# Substitutions in a minibinder against a DUF951 domain-containing protein

The target was a DUF951 domain-containing protein from Eubacteriales.

Target sequence: MSDEIRMQDIVEMRKKHPCGSSIWTVTRIGADIKMKCSGCGRVVMLDRQEFLRRRKRVLTPGPFSPEITLGLMPHTTKENGDD

Starting binder: NLKIKMSPNDVFLKADNAFKIMEILNFLSITPGESKKEALRLPKKDIKYYEGELLKFVMRLSKNISRKEAKKAIKKAGKVSFKRFEKLMDAHFA

Structure prediction before any mutation:
């Protein structure tokens, strides 16, 4: 659904890592996405579109998005209290 | 949501500011043991990707600039960004 990716997102991936875990933490966002396996700590890099295709869901959203910081994507929550 | 007037220089400055932020994030993501060549590979791909995203952003925001003009200004900022990051890597790995 959403193309948003946040630093430190904890995500479930559709394919299990050989260690048995499908849970990953996003550690780099750009054209390629780095993520660290929660089961064994190995770091894998996928191109952004492959990452989005394989991401089943975000379990715990991370604190910030580089794209929102760059002004390329609107905030999903309000930045100031104008509500 | 009103669109605004943007000159090619306005587009360049927006892109340049975005690339400066991305350069900082890329610098902070360098892992121990990476070579200069490895450290430069990811920013090169990132610049190409974000040139496309910046073009989408500018075309939503601007009422007057053509896609061709916007793309030209953004690619100029991308070239400046890569040269700036390359100098940073030269200094870092020296």
């Amino acid at each position: 659904m959403s193309d948003e990716i946040r630093m430190q997102d904890i995500v479930e991936m559709r394919k299990k890592h050989p260690c048995g875990s499908s849970i990953w933490t996003v550690t780099r966002i750009g054209a390629d996405i780095k993520m660290k396996c929660s089961g064994c700590g190995r770091v894998v890099m996928l191109d952004r579109q492959e990452f989005l295709r394989r991401r089943k869901r975000v379990l715990t959203p991370g604190p910030f998005s580089p794209e929102i910081t760059l002004g390329l994507m609107p905030h999903t929550t309000k930045e100031n209290g104008d509500d | 949501n009103l669109k605004i007037k943007m000159s090619p220089n306005d587009v360049f400055l927006k892109a340049d500011n975005a690339f400066k932020i991305m350069e900082i994030l890329n610098f902070l993501s360098i892992t121990p043991g990476e070579s200069k060549k490895e450290a430069l590979r990811l920013p090169k791909k990132d610049i190409k990707y974000y040139e496309g995203e910046l073009l989408k952003f500018v075309m939503r925001l601007s009422k007057n600039i053509s896609r061709k003009e916007a793309k030209k200004a953004i690619k100029k900022a991308g070239k400046v960004s890569f040269k700036r990051f390359e100098k940073l890597m030269d200094a870092h790995f020296a």

Every structure and binding outcome here was computed, with no affinity measurement behind it.

## A18F and F82W

Predicted affinity increased with A18F and F82W, and this mutant became the baseline, the best design so far. In binder helix 1, A18 had only grazed target L70, whereas F18 packed against target P66, E67, L70 and L72. Binder M22 also gained contact with target P66, while binder Y50 lost target L70 and L72. Position 82, in helix 3, made no steady contact with either side chain. An aromatic ring covering a largely nonpolar patch was thus the likelier explanation, though the substitutions were not separated.

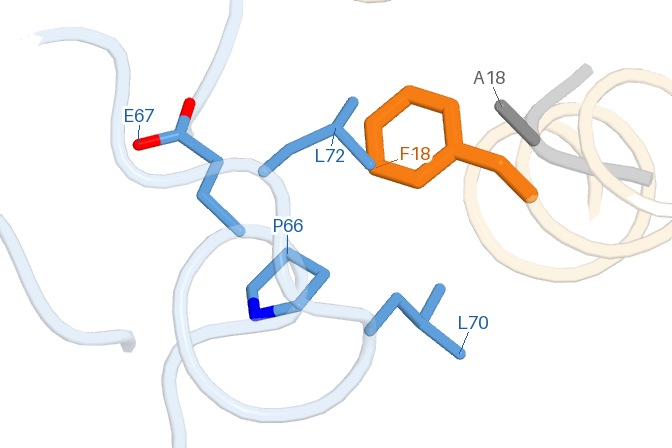
A18F beside target P66, E67, L70 and L72, with the old side chain gray, the new one orange and target residues blue. Here and below, any dashes link polar atoms that lie close in one sampled model; some don't hold up in repeat predictions, and the text doesn't count them.

## F27K, T31D and F57L

Together, F27K, T31D and F57L were predicted to impair binding severely, and the complex could not be modelled reliably. In the baseline, F57 in helix 2 had rested on target G71 and L72, loop residue T31 had brushed target K34, and F27 had made no lasting contact. Lost aromatic packing or a new charge disturbing helix 1 could have contributed.

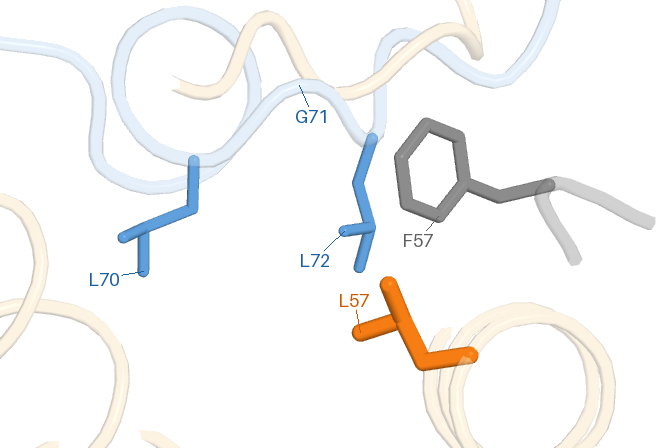
F57L near target L70, G71 and L72, with the mutant laid onto the baseline pose.

## N1V and D46N

Predicted affinity decreased sharply with N1V and D46N. Position 1 had no steady target contact before or after. In helix 2, D46 had formed a salt bridge with target R28, packed against target G30 and hydrogen-bonded to the backbone of target A31. Of these, neutral N46 kept only the hydrogen bond, and binder Y50 also lost its bond to target R48. This suggested that the negative charge at position 46 mattered.

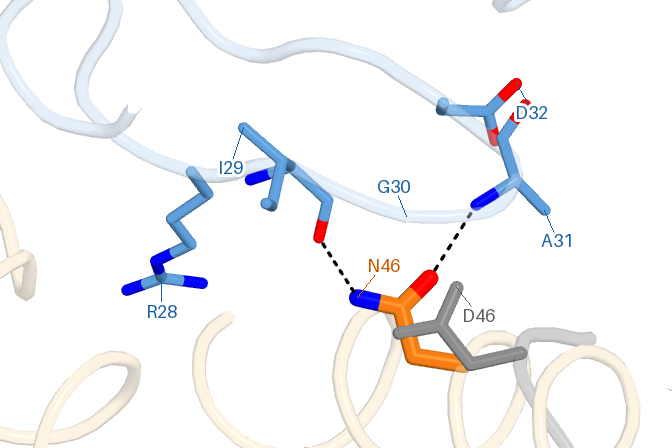
D46N with target R28, I29, G30, A31 and D32.

## M6L, L25M and F57Y

The mutant carrying M6L, L25M and F57Y showed a large decrease in predicted affinity. L25 in helix 1 had packed against target F64 and P66, and F57 against target G71 and L72, while loop residue M6 had no steady partner. A tyrosine hydroxyl may have suited the nonpolar contact poorly, but without a trustworthy pose the cause remained uncertain.

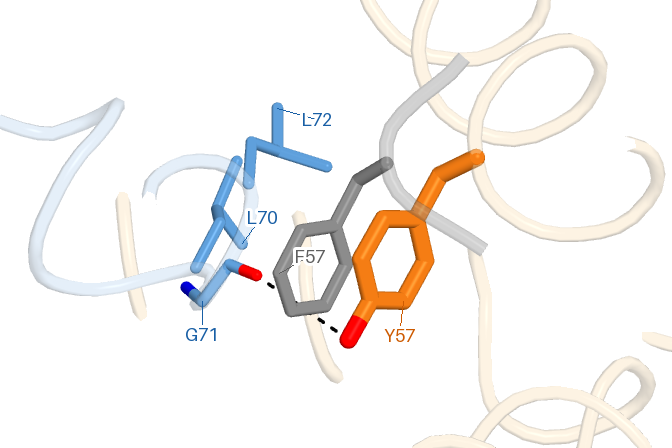
F57Y beside target L70, G71 and L72.

## S29P, E34H and Y50S

S29P, E34H and Y50S were predicted to impair binding greatly, leaving the binder's placement uncertain. Binder S29 had touched target R28, E34 had formed a salt bridge with target K34, and Y50 had packed against target G30 and E67 while hydrogen-bonding to target R48 and E67. Each substitution carried a plausible cost: proline could distort helix 1, histidine removed a negative charge, and serine lacked tyrosine's reach.

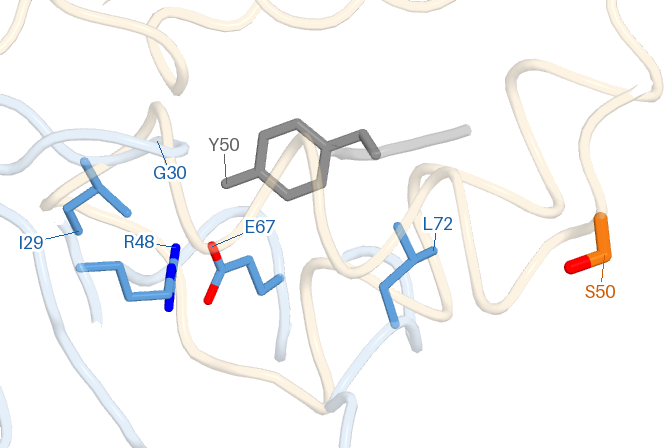
Y50S overlaid on the baseline pose, with target I29, G30, R48, E67 and L72.

## L42F, Y49H and F57I

Three helix 2 substitutions, L42F, Y49H and F57I, decreased predicted affinity steeply and gave no dependable complex. L42 had nestled against target R28, D32 and M45, where phenylalanine may have been too bulky. Y49 had packed against target A31 and R48, making a hydrogen bond to the latter that a shorter histidine might not reach. Isoleucine also removed the flat ring facing target G71 and L72.

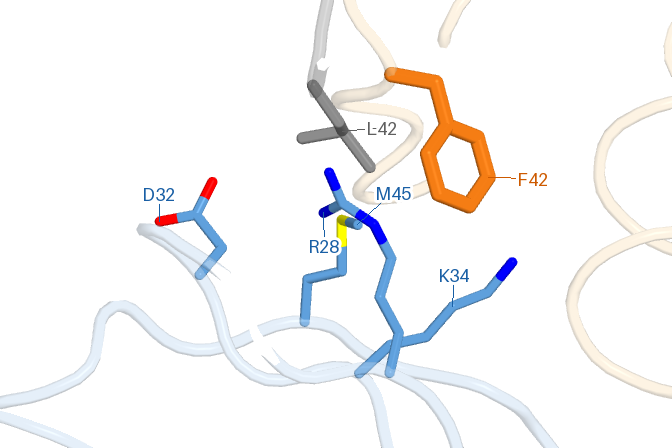
L42F among target R28, D32, K34 and M45.

## T31D, E51R and R60K

A large decrease in predicted affinity followed T31D, E51R and R60K, and no reliable pose emerged. The old contacts explained little: T31 had only grazed target K34, R60 had only grazed target M73, and E51 had no steady partner. Reversing a charge in helix 2 might have disturbed the binder itself.

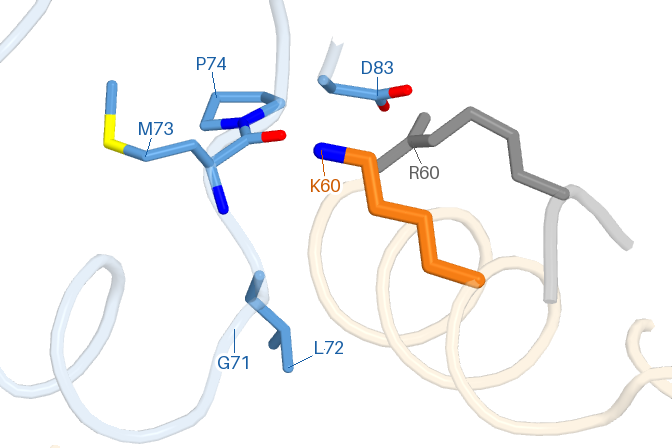
R60K laid onto the baseline pose, near target G71, L72, M73, P74 and D83.

## T31D, F57L and K75E

Combining T31D, F57L and K75E was predicted to impair binding heavily, with no credible bound arrangement. Only F57 had made firm contacts, with target G71 and L72; K75 in helix 3 had no steady ones. T31D and F57L had now appeared together twice, always with a third substitution, so neither could be blamed individually.

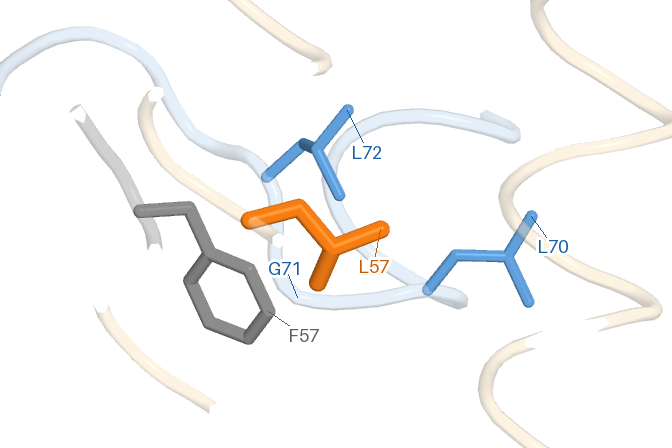
F57L superimposed on the baseline pose beside target L70, G71 and L72.

## F18V and M22W

With F18V and M22W, predicted affinity decreased greatly. F18 had covered target P66, E67, L70 and L72, and M22 had leaned on target P66. The binder adopted a different pose in which neither new residue held a steady contact. Shrinking one side chain while enlarging its neighbour a helical turn away probably spoiled the fit of helix 1.

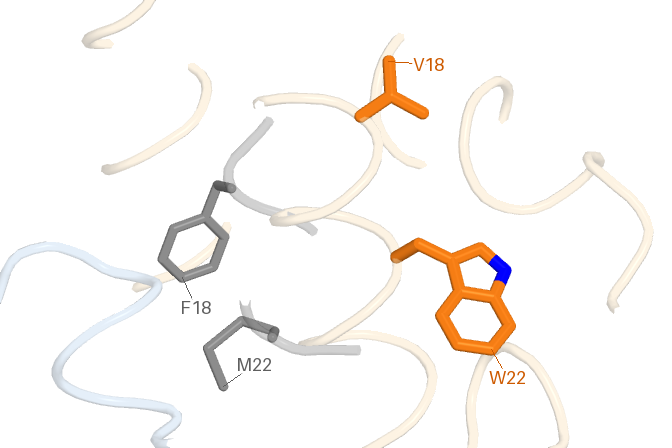
F18V and M22W, with the old binder laid onto the new pose and no target residue near enough to draw.

## E53L and L54I

E53L and L54I, both in helix 2, were predicted to impair binding. L53 gained a contact with target L70 that glutamate had lacked. Position 54, however, shifted from target L72 to L70, and binder Y50 lost its hydrogen bond to target R48. The added nonpolar packing apparently did not repay these losses.

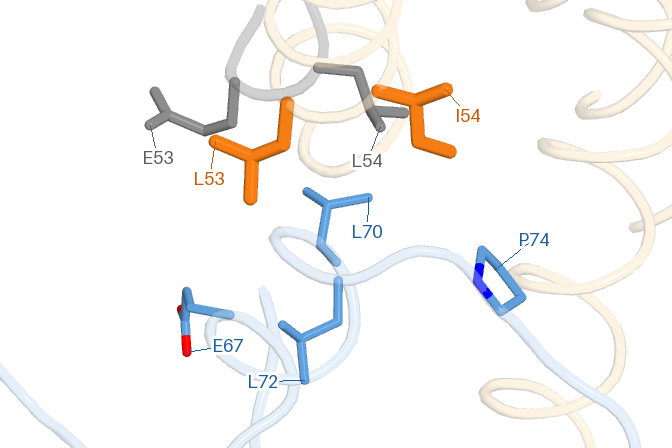
E53L and L54I with target E67, L70, L72 and P74.

## K14L, L25M and P43Y

K14L, L25M and P43Y increased predicted affinity, and all three entered the baseline. M25 kept leucine's contacts with target F64 and P66 and also reached target M7. Binder S29 gained a hydrogen bond to the backbone of target T27, while binder Y50 lost its bond to target R48. Position 14 still had no steady contact, and Y43, like proline, only skimmed target R28. Replacing proline might have steadied helix 2, but the credit could not be assigned.

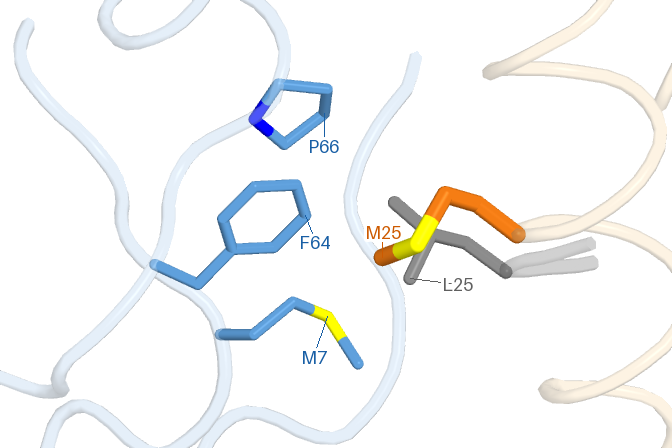
L25M beside target M7, F64 and P66.

## R41K, F57Q and R60M

Predicted affinity was essentially unchanged by R41K, F57Q and R60M, which were not kept. Position 41 lost a marginal contact with target M45, and position 60 lost a hydrogen bond to the backbone of target L72. Q57 still packed against target L72, and its amide hydrogen-bonded to the backbone of target G71. Gains and losses along helix 2 may have cancelled.

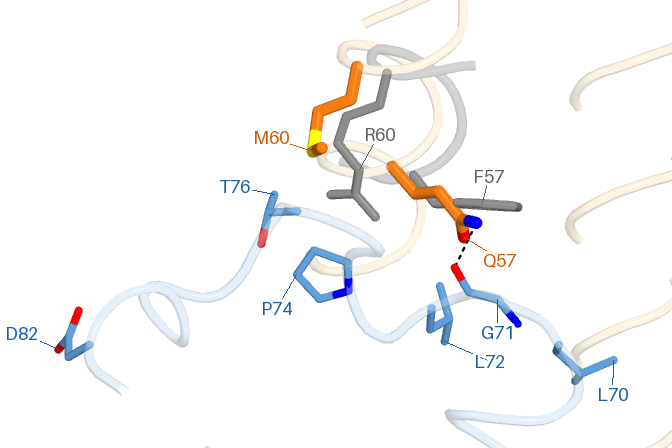
F57Q and R60M with target L70, G71, L72, P74, T76 and D82.

## F18A and M25L

Restoring two starting residues through F18A and M25L decreased predicted affinity. F18 had spanned target P66, L70 and L72, of which alanine reached only L70. L25 held target F64 and P66 but lost M7. Binder M22 switched from target P66 to L70, and binder Y50 picked up target L72, apparently without making up for the missing ring.

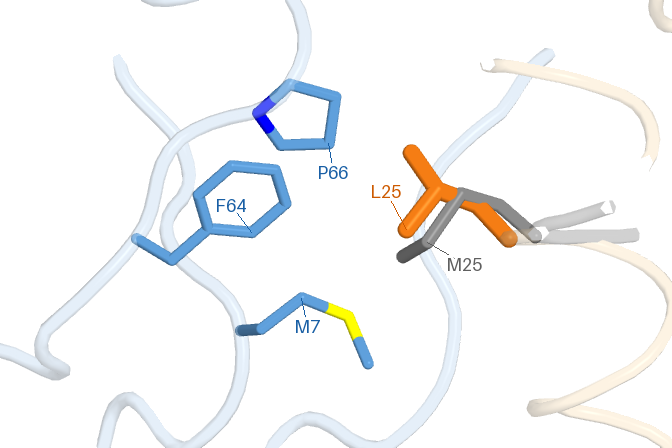
M25L near target M7, F64 and P66.

## T31D

On its own, T31D left predicted affinity about the same, and the baseline kept threonine. This loop position exchanged a hydrogen bond to target K34 for a salt bridge, whose benefit may have been offset by the cost of stripping water from the charges. T31D alone therefore seemed an unlikely cause of the earlier large losses, although those arose on a different baseline.

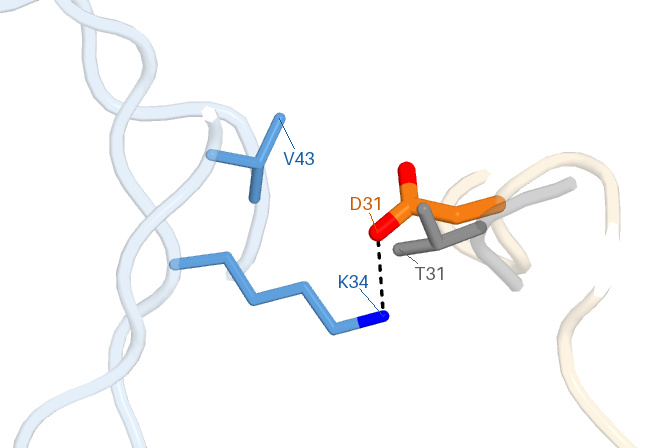
T31D beside target K34 and V43.

## M25L

The single substitution M25L was predicted to improve binding and was carried forward. Leucine retained target F64 and P66 while giving up M7. Elsewhere, binder I21 lost target L70, S29 lost its bond to target T27, and T31 went from hydrogen-bonding with target K34 to packing against it. These contacts did not explain the gain, though the less flexible leucine may have been easier to fix in place.

The result implied that the earlier gain alongside L25M came from K14L, P43Y or both, and that F18A caused the loss when paired with M25L.

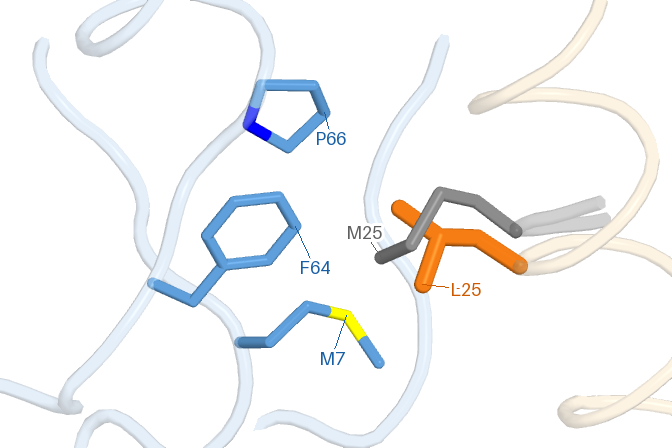
M25L with target M7, F64 and P66.

## M22V and L42S

Predicted affinity decreased for the mutant with M22V and L42S. V22 still met target P66. L42 had packed against target R28, D32 and M45, whereas serine made only glancing contact with R28 and M45. The small polar side chain probably left this surface poorly covered, though valine's weaker preference for helices could also have contributed.

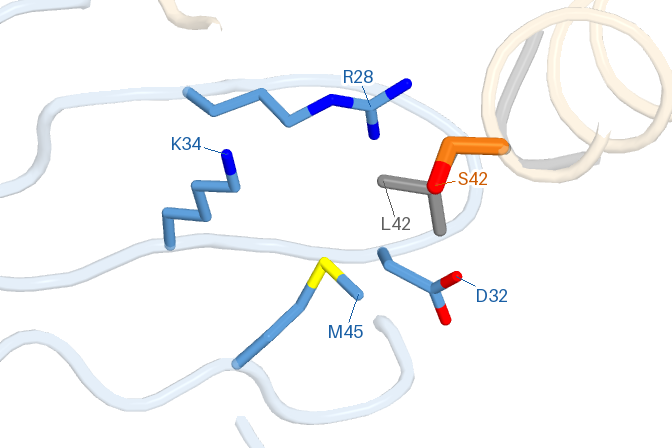
L42S among target R28, D32, K34 and M45.

## I21T, E34D and F57Y

I21T, E34D and F57Y were predicted to impair binding strongly. In helix 1, T21 kept isoleucine's contact with target F64 but lost P66. The shorter D34 preserved the salt bridge to target K34, yet nearby binder T31 stopped packing against target K34 and V43. Y57 retained target G71 and L72. Thinner packing offered one explanation and the added hydroxyl another, since both mutants containing F57Y fared badly.

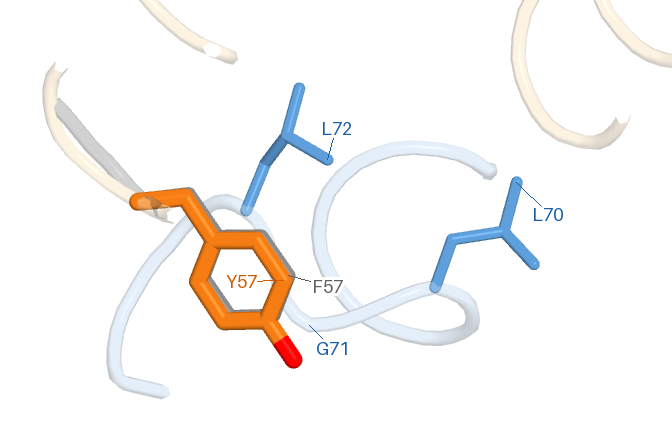
F57Y near target L70, G71 and L72.

## F57L

F57L alone made little difference to predicted affinity and was not adopted. Leucine lost target G71 but kept L72, which binder Y50 now also touched. An aromatic ring thus appeared dispensable here. That shifted suspicion for the earlier losses toward F27K and K75E, or toward combined effects on the older baseline.

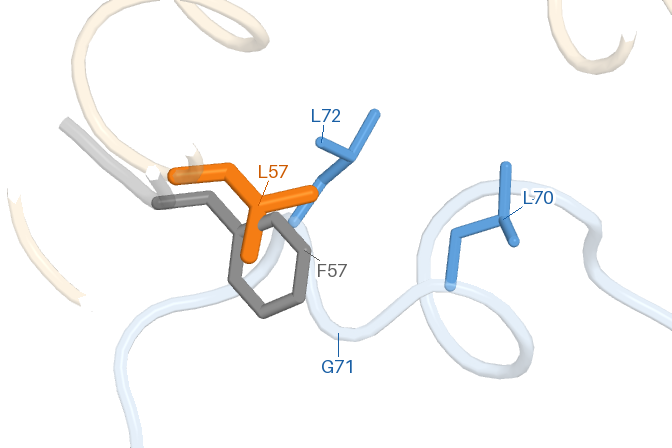
F57L with target L70, G71 and L72.

## The design with K14L, A18F, P43Y and F82W

The best design overall was the baseline reached through M25L alone. It differed from the start by K14L, A18F, P43Y and F82W, and had much higher predicted affinity and a confidently modelled interface.

Final binder: NLKIKMSPNDVFLLADNFFKIMEILNFLSITPGESKKEALRLYKKDIKYYEGELLKFVMRLSKNISRKEAKKAIKKAGKVSWKRFEKLMDAHFA

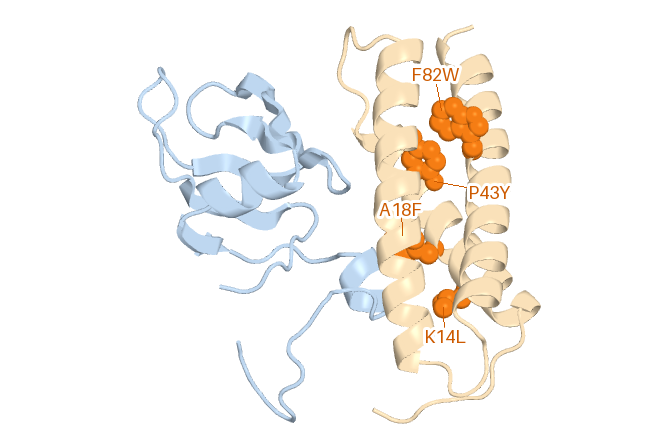
The whole final complex, with the target pale blue, the binder pale orange and side chains that differ from the start as orange spheres.

## What the predictions favored against this target

The predictions favored a nonpolar face against the target stretch from F64 to L72. On the binder, this meant a large ring at position 18, supported by I21, M22, L25 and L54, with leucine preferred over methionine at 25. Position 57 was more permissive, accepting leucine and, in one combination, glutamine.

Around target R28 to K34, the favored designs paired charges: binder D46 with target R28, binder K45 with target D32, and binder E34 with target K34. Binder L42 supplied medium-sized nonpolar packing, while Y49 and Y50 combined packing with hydrogen bonds to target R48 and E67, respectively.

The predictions argued most clearly against shrinking binder position 18. They also disfavored mutants that neutralized D46, resized L42, shortened the interface tyrosines, made I21 polar or placed tyrosine at 57, although each of those changes came with others. An extra contact or salt bridge did not by itself ensure higher predicted affinity.